Target, translation initiation factor IF-1 from Actinomycetota, possibly one domain of it: MSEKEQKIEVDGEVVESYKSGMYRIVLDNGHEALGYTAGKMRRYRIKILIGDRIKLELSPYDLTRGRIVYRYRESDGNVAQPPV
Starting binder, a 70-residue minibinder: QSEEEEEEEFRKLIEEHAKSEKEREKYLKIFNLIVYLRRRAKRSKSKKAKEEAKILKKAFKKYKKEIEAQ

IF-1 helps bacteria begin protein synthesis. The binder met it with helices 2 and 3, while helix 1 made no contact. In the target, Ile8, Val10, Leu27 and Leu58 offered greasy surface on strands, and Leu63 added more from a loop. Around them lay polar or charged residues (Gln6, Lys7, Glu9, Asn29, His31) and the loop residues Pro60 and Tyr61. On the binder, helix 2 placed Leu33 against His31 and Leu63, Tyr36 against Asn29, and Leu37 against Ile8, while Arg40 hydrogen-bonded to the backbone of Glu9. Helix 3 set Ile55 against Ile8 and Pro60, and its Tyr63 hydrogen-bonded to the backbone of Leu63. Every structure and every outcome below was computed; nothing was measured in a laboratory.

The first variant combined Arg40 to Phe, Glu52 to Gln and Ile55 to Phe. Predicted affinity was lower, so the starting design remained the running best. Arg40 had held the Glu9 backbone, while Glu52 and Ile55 had both rested on Ile8. The variant's modelled pose was too uncertain to show new contacts, but Phe cannot make the hydrogen bond that Arg40 made, which may have contributed.

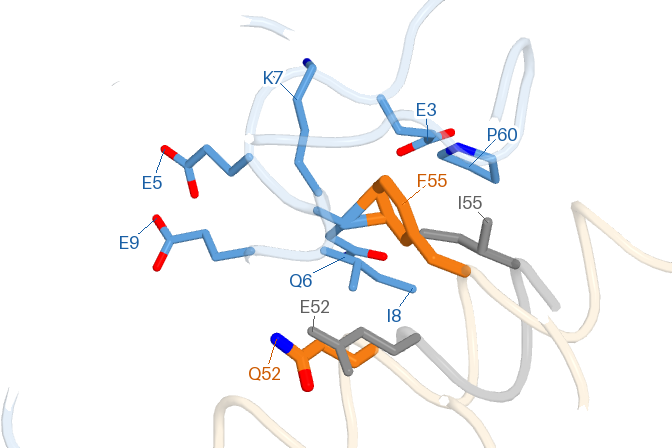
Ile55 to Phe and Glu52 to Gln on the binder, with the old side chains in gray, the new ones in orange, and target residues including Gln6, Ile8, Glu9 and Pro60 in blue. Here and below, any dashes link polar atoms that lie close in one sampled model; the text goes by what most predictions agree on, which may be fewer bonds.

The next variant carried Leu33 to Met, Leu37 to Met and Lys62 to Met. It ranked lower than the running best, and none of the edits was kept. Leu33 had touched the target's His31 and Leu63, Leu37 had touched Ile8, and Lys62 had only grazed Tyr61. Met is also greasy, so lost hydrophobicity is not an obvious reason, and without a reliable pose the cause stayed open.

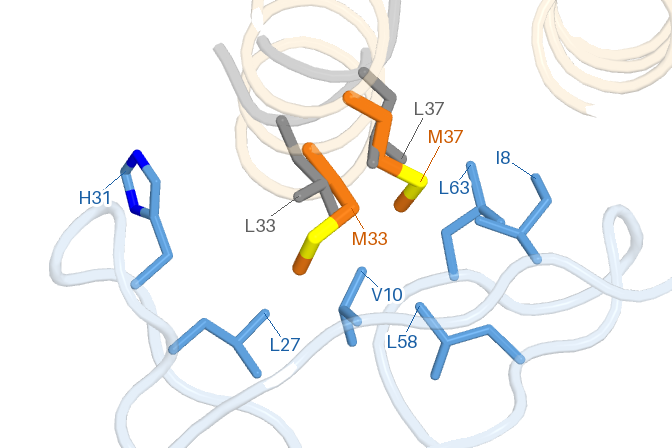
Leu33 to Met and Leu37 to Met on the binder, near the target's Ile8, Val10, Leu27, His31, Leu58 and Leu63.

Tyr36 to Ser, Lys48 to Asp and Glu51 to Gln came together next. The calculation placed this variant level with the running best, which was left unchanged. Ser36 still lay against the target's Asn29 and added a hydrogen bond to it, and residues 48 and 51 both stayed against Gln6. The new hydrogen bond may have made up for the smaller side chain.

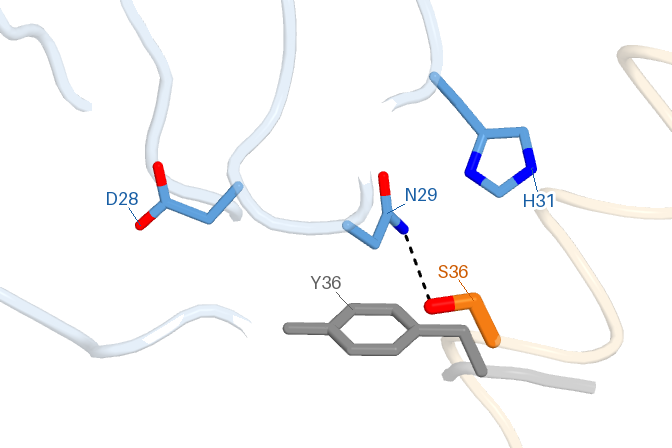
Tyr36 to Ser on the binder, near the target's Asp28, Asn29 and His31.

A two-edit variant followed: Leu33 to Met with Arg40 to Tyr. It was disfavored by the calculation, and both edits were dropped. In the running best, Leu33 met His31 and Leu63, and Arg40 hydrogen-bonded to the Glu9 backbone. No dependable pose emerged for the variant. Tyr lacks Arg's positive charge, which may have mattered beside Glu9, but the two edits cannot be separated.

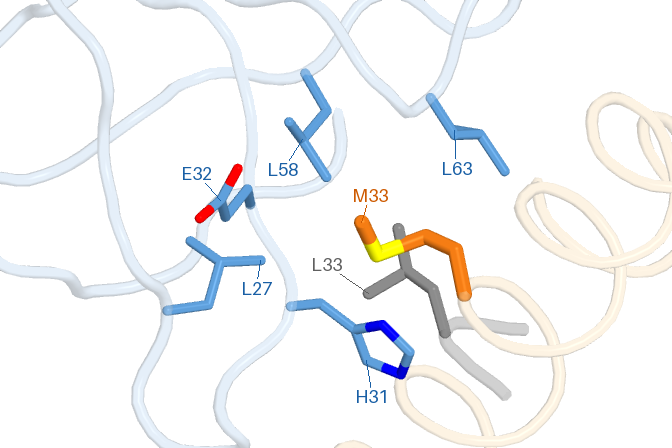
Leu33 to Met on the binder, near the target's Leu27, His31, Glu32, Leu58 and Leu63.

Then Tyr36 to Trp was paired with Ile55 to Leu. The pair was predicted to bind more tightly, and both edits were carried forward in a new running best. Tyr36 had touched only Asn29; Trp36 also reached Val10 and Asp28. Leu55 kept Ile8 and Pro60 and added Gln6 and Lys7. The larger aromatic surface of Trp probably helped, though Leu55 may deserve part of the gain.

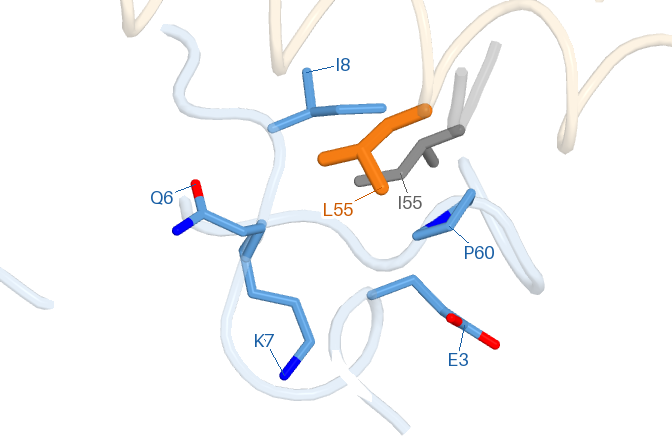
Ile55 to Leu on the binder, near the target's Glu3, Gln6, Lys7, Ile8 and Pro60.

From there, Trp36 was changed back to Tyr, alongside Lys48 to Tyr. Predicted affinity was lower, and the running best kept Trp36 and Lys48. Tyr36 fell back to Asn29 alone, losing Val10 and Asp28. Tyr48 found no steady partner, where Lys48 had only brushed Glu9. The smaller aromatic surface at position 36 offers a plausible reason.

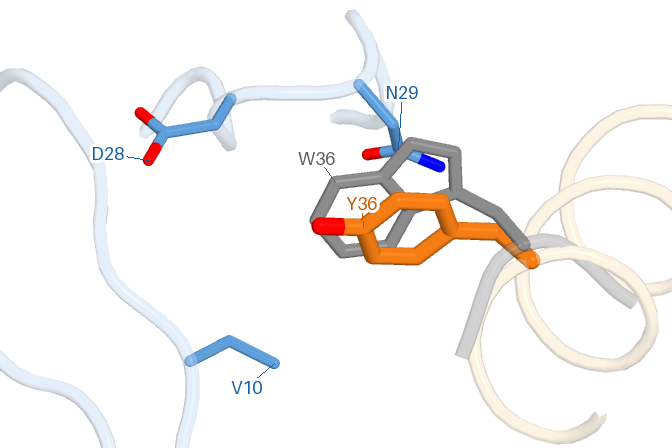
Trp36 to Tyr on the binder, near the target's Val10, Asp28 and Asn29.

Leu33 to Gln and Lys58 to Arg made up the next variant. It was predicted to bind much more weakly, and neither edit was retained. Leu33 had by now settled against the target's Leu27; Gln33 gave that up, touching His31 and hydrogen-bonding to Asn29 instead. Arg58 lost a marginal touch on Pro60. A polar side chain probably suited the greasy spot beside Leu27 poorly.

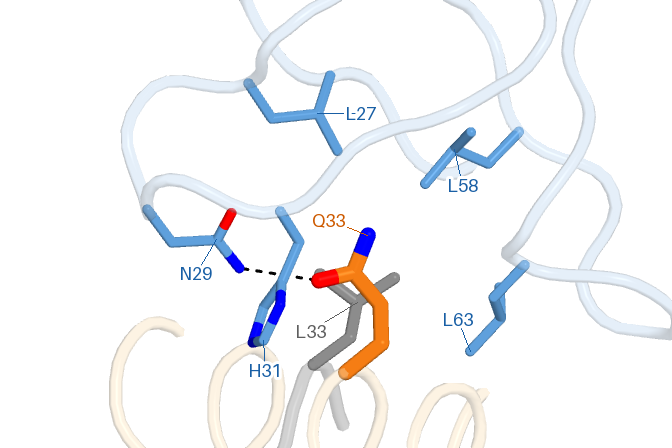
Leu33 to Gln on the binder, near the target's Leu27, Asn29, His31, Leu58 and Leu63.

Three greasy positions changed together in the following variant: Leu33 to Val, Leu37 to Arg and Leu55 to Asn. It ranked far lower, so all three leucines stayed. They had covered Leu27 (Leu33), Ile8 and Val10 (Leu37), and a stretch from Gln6 to Ile8 plus Pro60 (Leu55). The modelled pose was unreliable, but putting a charge at 37 and a polar amide at 55 likely cost hydrophobic contact.

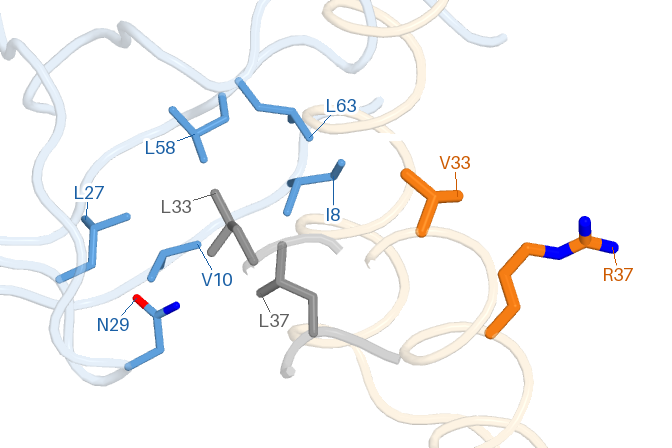
Leu37 to Arg and Leu33 to Val on the binder, laid onto the earlier design's pose, near the target's Ile8, Val10, Leu27, Asn29, Leu58 and Leu63.

Next, helix 3 took Lys54 to Glu, Lys61 to Arg and Lys62 to His. This variant was favored by the calculation, and all three edits entered the running best. Residues 54 and 61 had no steady target contact before or after. His62 kept what Lys62 had: contact with Tyr61 and a hydrogen bond to its backbone. Leu55 even lost Pro60, so the contacts do not explain the gain.

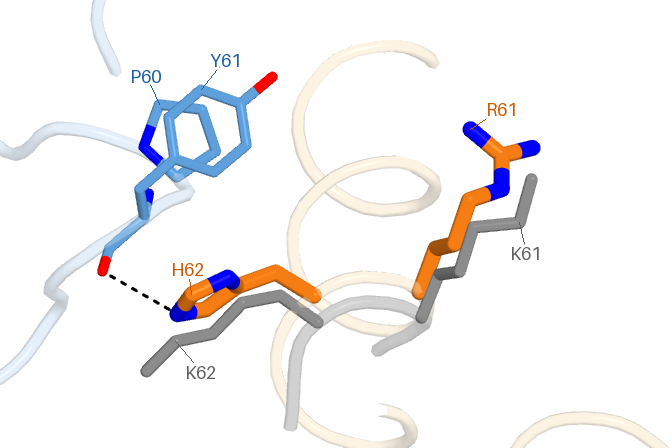
Lys62 to His and Lys61 to Arg on the binder, near the target's Pro60 and Tyr61.

Lys29 to Tyr, Arg40 to Lys and Tyr63 to Ala were tried as a set. The set was predicted to diminish binding severely, and the running best did not change. Tyr29 actually gained contacts, adding Glu32, Leu63 and Thr64 to His31. Against that, Lys40 barely reached Glu9, and Ala63 lost Tyr63's contact with Leu63 and hydrogen bond to its backbone. Ala has no polar side-chain group to replace that bond, a likely part of the loss.

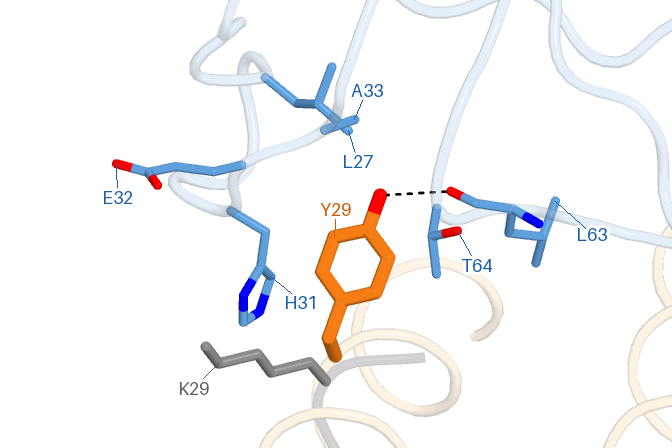
Lys29 to Tyr on the binder, near the target's Leu27, His31, Glu32, Ala33, Leu63 and Thr64.

Arg40 to Lys returned in the next variant, this time with His62 to Trp. Predicted affinity was again lower, and Arg40 and His62 were kept. Trp62 preserved both the contact with Tyr61 and the hydrogen bond to its backbone, whereas Lys40 lost Arg40's hydrogen bond to the Glu9 backbone. That lost bond is the clearest candidate, although Trp62 could also have contributed.

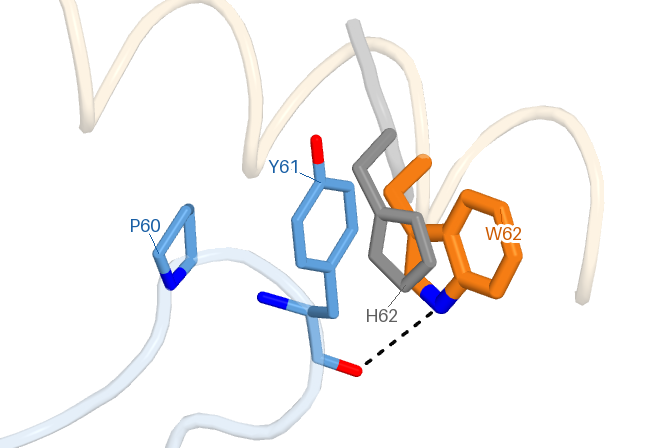
His62 to Trp on the binder, near the target's Pro60 and Tyr61.

Another variant joined Lys29 to Val, Leu33 to Ala and Leu56 to Phe. It ranked far below the running best, which went on without them. Lys29 had rested on His31, Leu33 on Leu27, and Leu56 on Ile8. The model gave no trustworthy placement for the replacements. Ala is much smaller than Leu, so lost coverage of Leu27 is one possible reason.

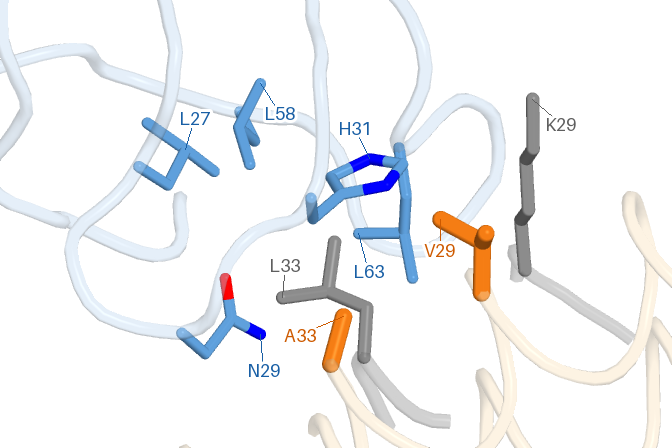
Leu33 to Ala and Lys29 to Val on the binder, near the target's Leu27, Asn29, His31, Leu58 and Leu63.

Trp36 to Ser, Leu37 to Tyr and Lys58 to Phe came next. Together they were strongly disfavored by the calculation, and none was adopted. The binder settled in a different pose: Phe58 took up Val10, Leu27, Asp28 and Asn29, Tyr37 moved to Pro60 and Leu63, and Ser36 touched nothing steadily. Losing Trp36's aromatic surface may have helped displace the original arrangement.

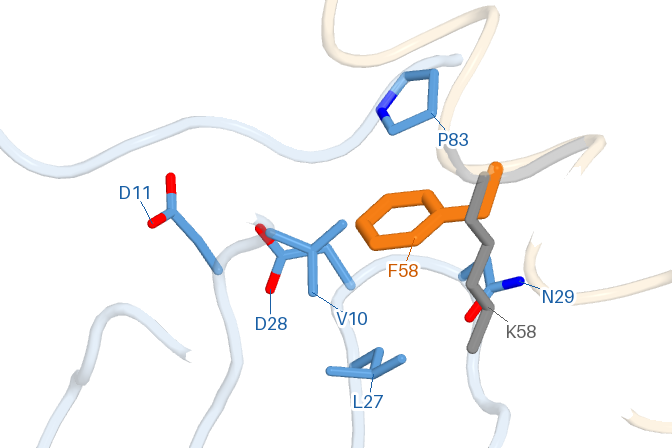
Lys58 to Phe on the binder, with the old binder laid onto the new pose, near the target's Val10, Asp11, Leu27, Asp28, Asn29 and Pro83.

The variant after that held Lys29 to Arg, Phe31 to Ile and Glu52 to Gln. It ranked higher, and all three edits joined the running best. Arg29 kept the contact with His31, and residue 31 faced no target residue either way. Gln52 went from grazing Glu9 to hydrogen-bonding with the backbones of Lys7 and Glu9 and touching Ile8 and Val84. Removing a negative charge beside Glu9 probably helped, but the edits were not tested separately.

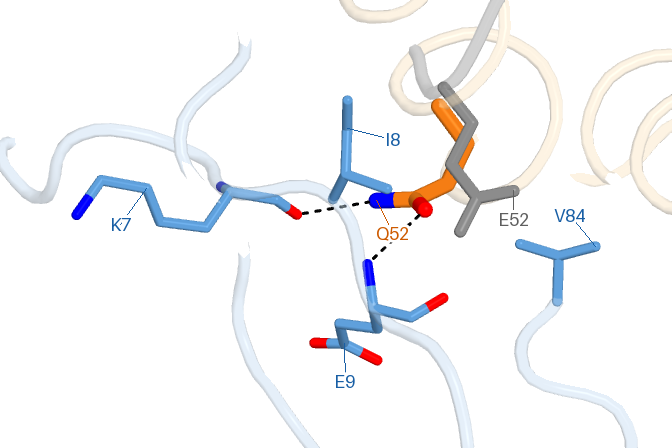
Glu52 to Gln on the binder, near the target's Lys7, Ile8, Glu9 and Val84.

Glu6 to Leu was then combined with Leu33 to Phe. This pair was predicted to bind far more weakly, leaving the running best as it was. Residue 6 had no steady target contact before or after. Phe33 kept Leu27 and Asn29 and added His31, Leu58 and Leu63. More contact did not mean a better prediction, and the contacts do not show why.

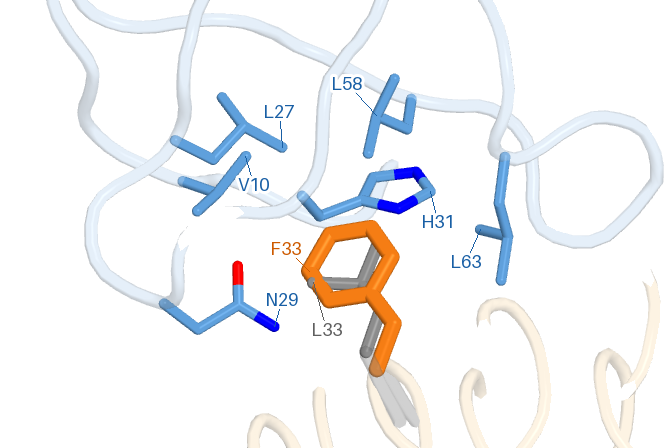
Leu33 to Phe on the binder, near the target's Val10, Leu27, Asn29, His31, Leu58 and Leu63.

Leu33 to Phe appeared again, now with Ile30 to Lys and Lys64 to Ile. Predicted affinity was much lower, and all three edits were left out. Phe33 touched Val10, Leu27, His31, Leu58 and Leu63 but gave up Asn29. Residue 30 only skimmed Leu63 in either form, and residue 64 had no steady contact. Nearby, Lys48 lost its contact with Val84, too small a clue to account for so large a drop.

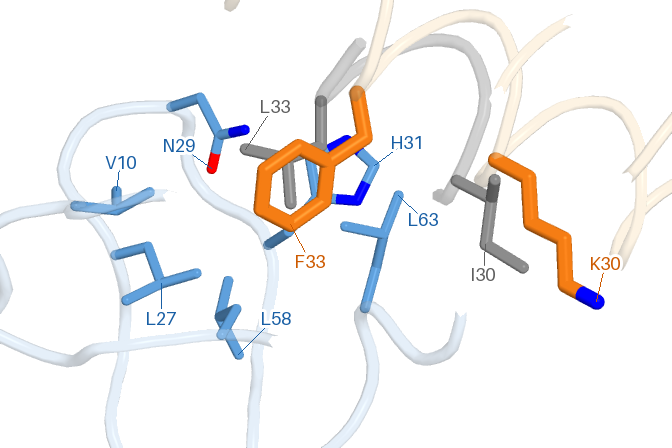
Leu33 to Phe and Ile30 to Lys on the binder, near the target's Val10, Leu27, Asn29, His31, Leu58 and Leu63.

One more variant placed Leu33 to Phe beside Phe60 to Ala. It, too, was predicted to bind more weakly, and neither edit was taken up. Phe33 made the same broad set of greasy contacts, and residue 60 touched no target residue in either form. Gln52 lost Ile8, and Leu37 traded Val10 for Ile8. These shifts leave the result largely unexplained.

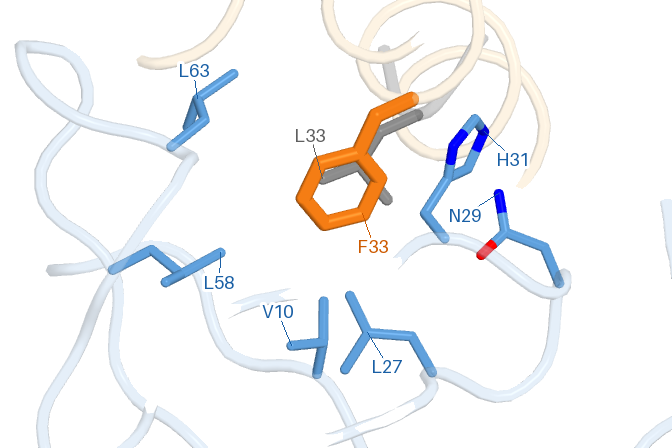
Leu33 to Phe on the binder, near the target's Val10, Leu27, Asn29, His31, Leu58 and Leu63.

The overall best was therefore the running best that carried Lys29 to Arg, Phe31 to Ile, Tyr36 to Trp, Glu52 to Gln, Lys54 to Glu, Ile55 to Leu, Lys61 to Arg and Lys62 to His. It ranked far higher than the starting design, with a confidently predicted interface.

Final design: QSEEEEEEEFRKLIEEHAKSEKEREKYLRIINLIVWLRRRAKRSKSKKAKEQAELLKKAFRHYKKEIEAQ

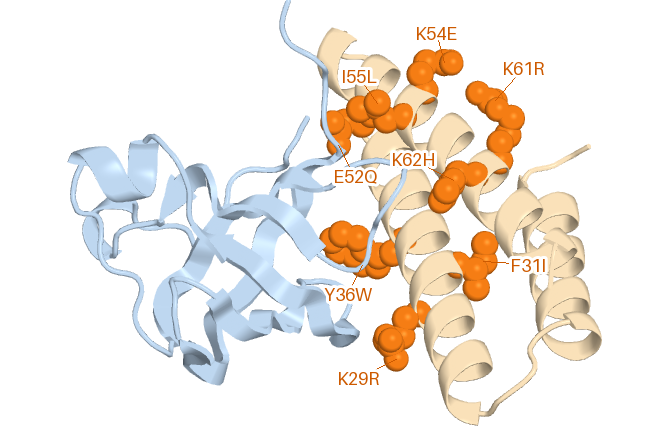
The whole final complex, with the target in pale blue, the binder in pale orange, and the side chains that differ from the start as orange spheres.

For this target, the predictions favor a greasy center held in place by polar contacts at its edges. Position 33 favors Leu, facing Leu27 and Asn29: Met, Gln, Val, Ala and Phe all ranked lower, though always beside other edits. Position 37 also favors Leu, near Val10, and position 55 favors Leu over Ile, Phe or Asn, along Gln6, Lys7 and Ile8. Position 36 seems to want the broad aromatic surface of Trp against Asp28 and Asn29.

At the edges, Arg40 suits the Glu9 backbone; Phe, Tyr and Lys all accompanied weaker predictions. Tyr63 appears useful for its hydrogen bond to the Leu63 backbone, though its one replacement came with other edits. Gln52 looks promising near Lys7 and Glu9, but it appeared in one losing set as well as a winning one. At position 29, Arg beside His31 fared better than Tyr or Val, and at position 62, His beside Tyr61 fared better than Met or Trp, again in mixed sets.

The predictions advise against polar or charged side chains in the greasy center, and against trading away the edge hydrogen bonds. They also warn against judging an edit by contact count: Phe33 touched more of the target, yet every variant carrying it ranked lower.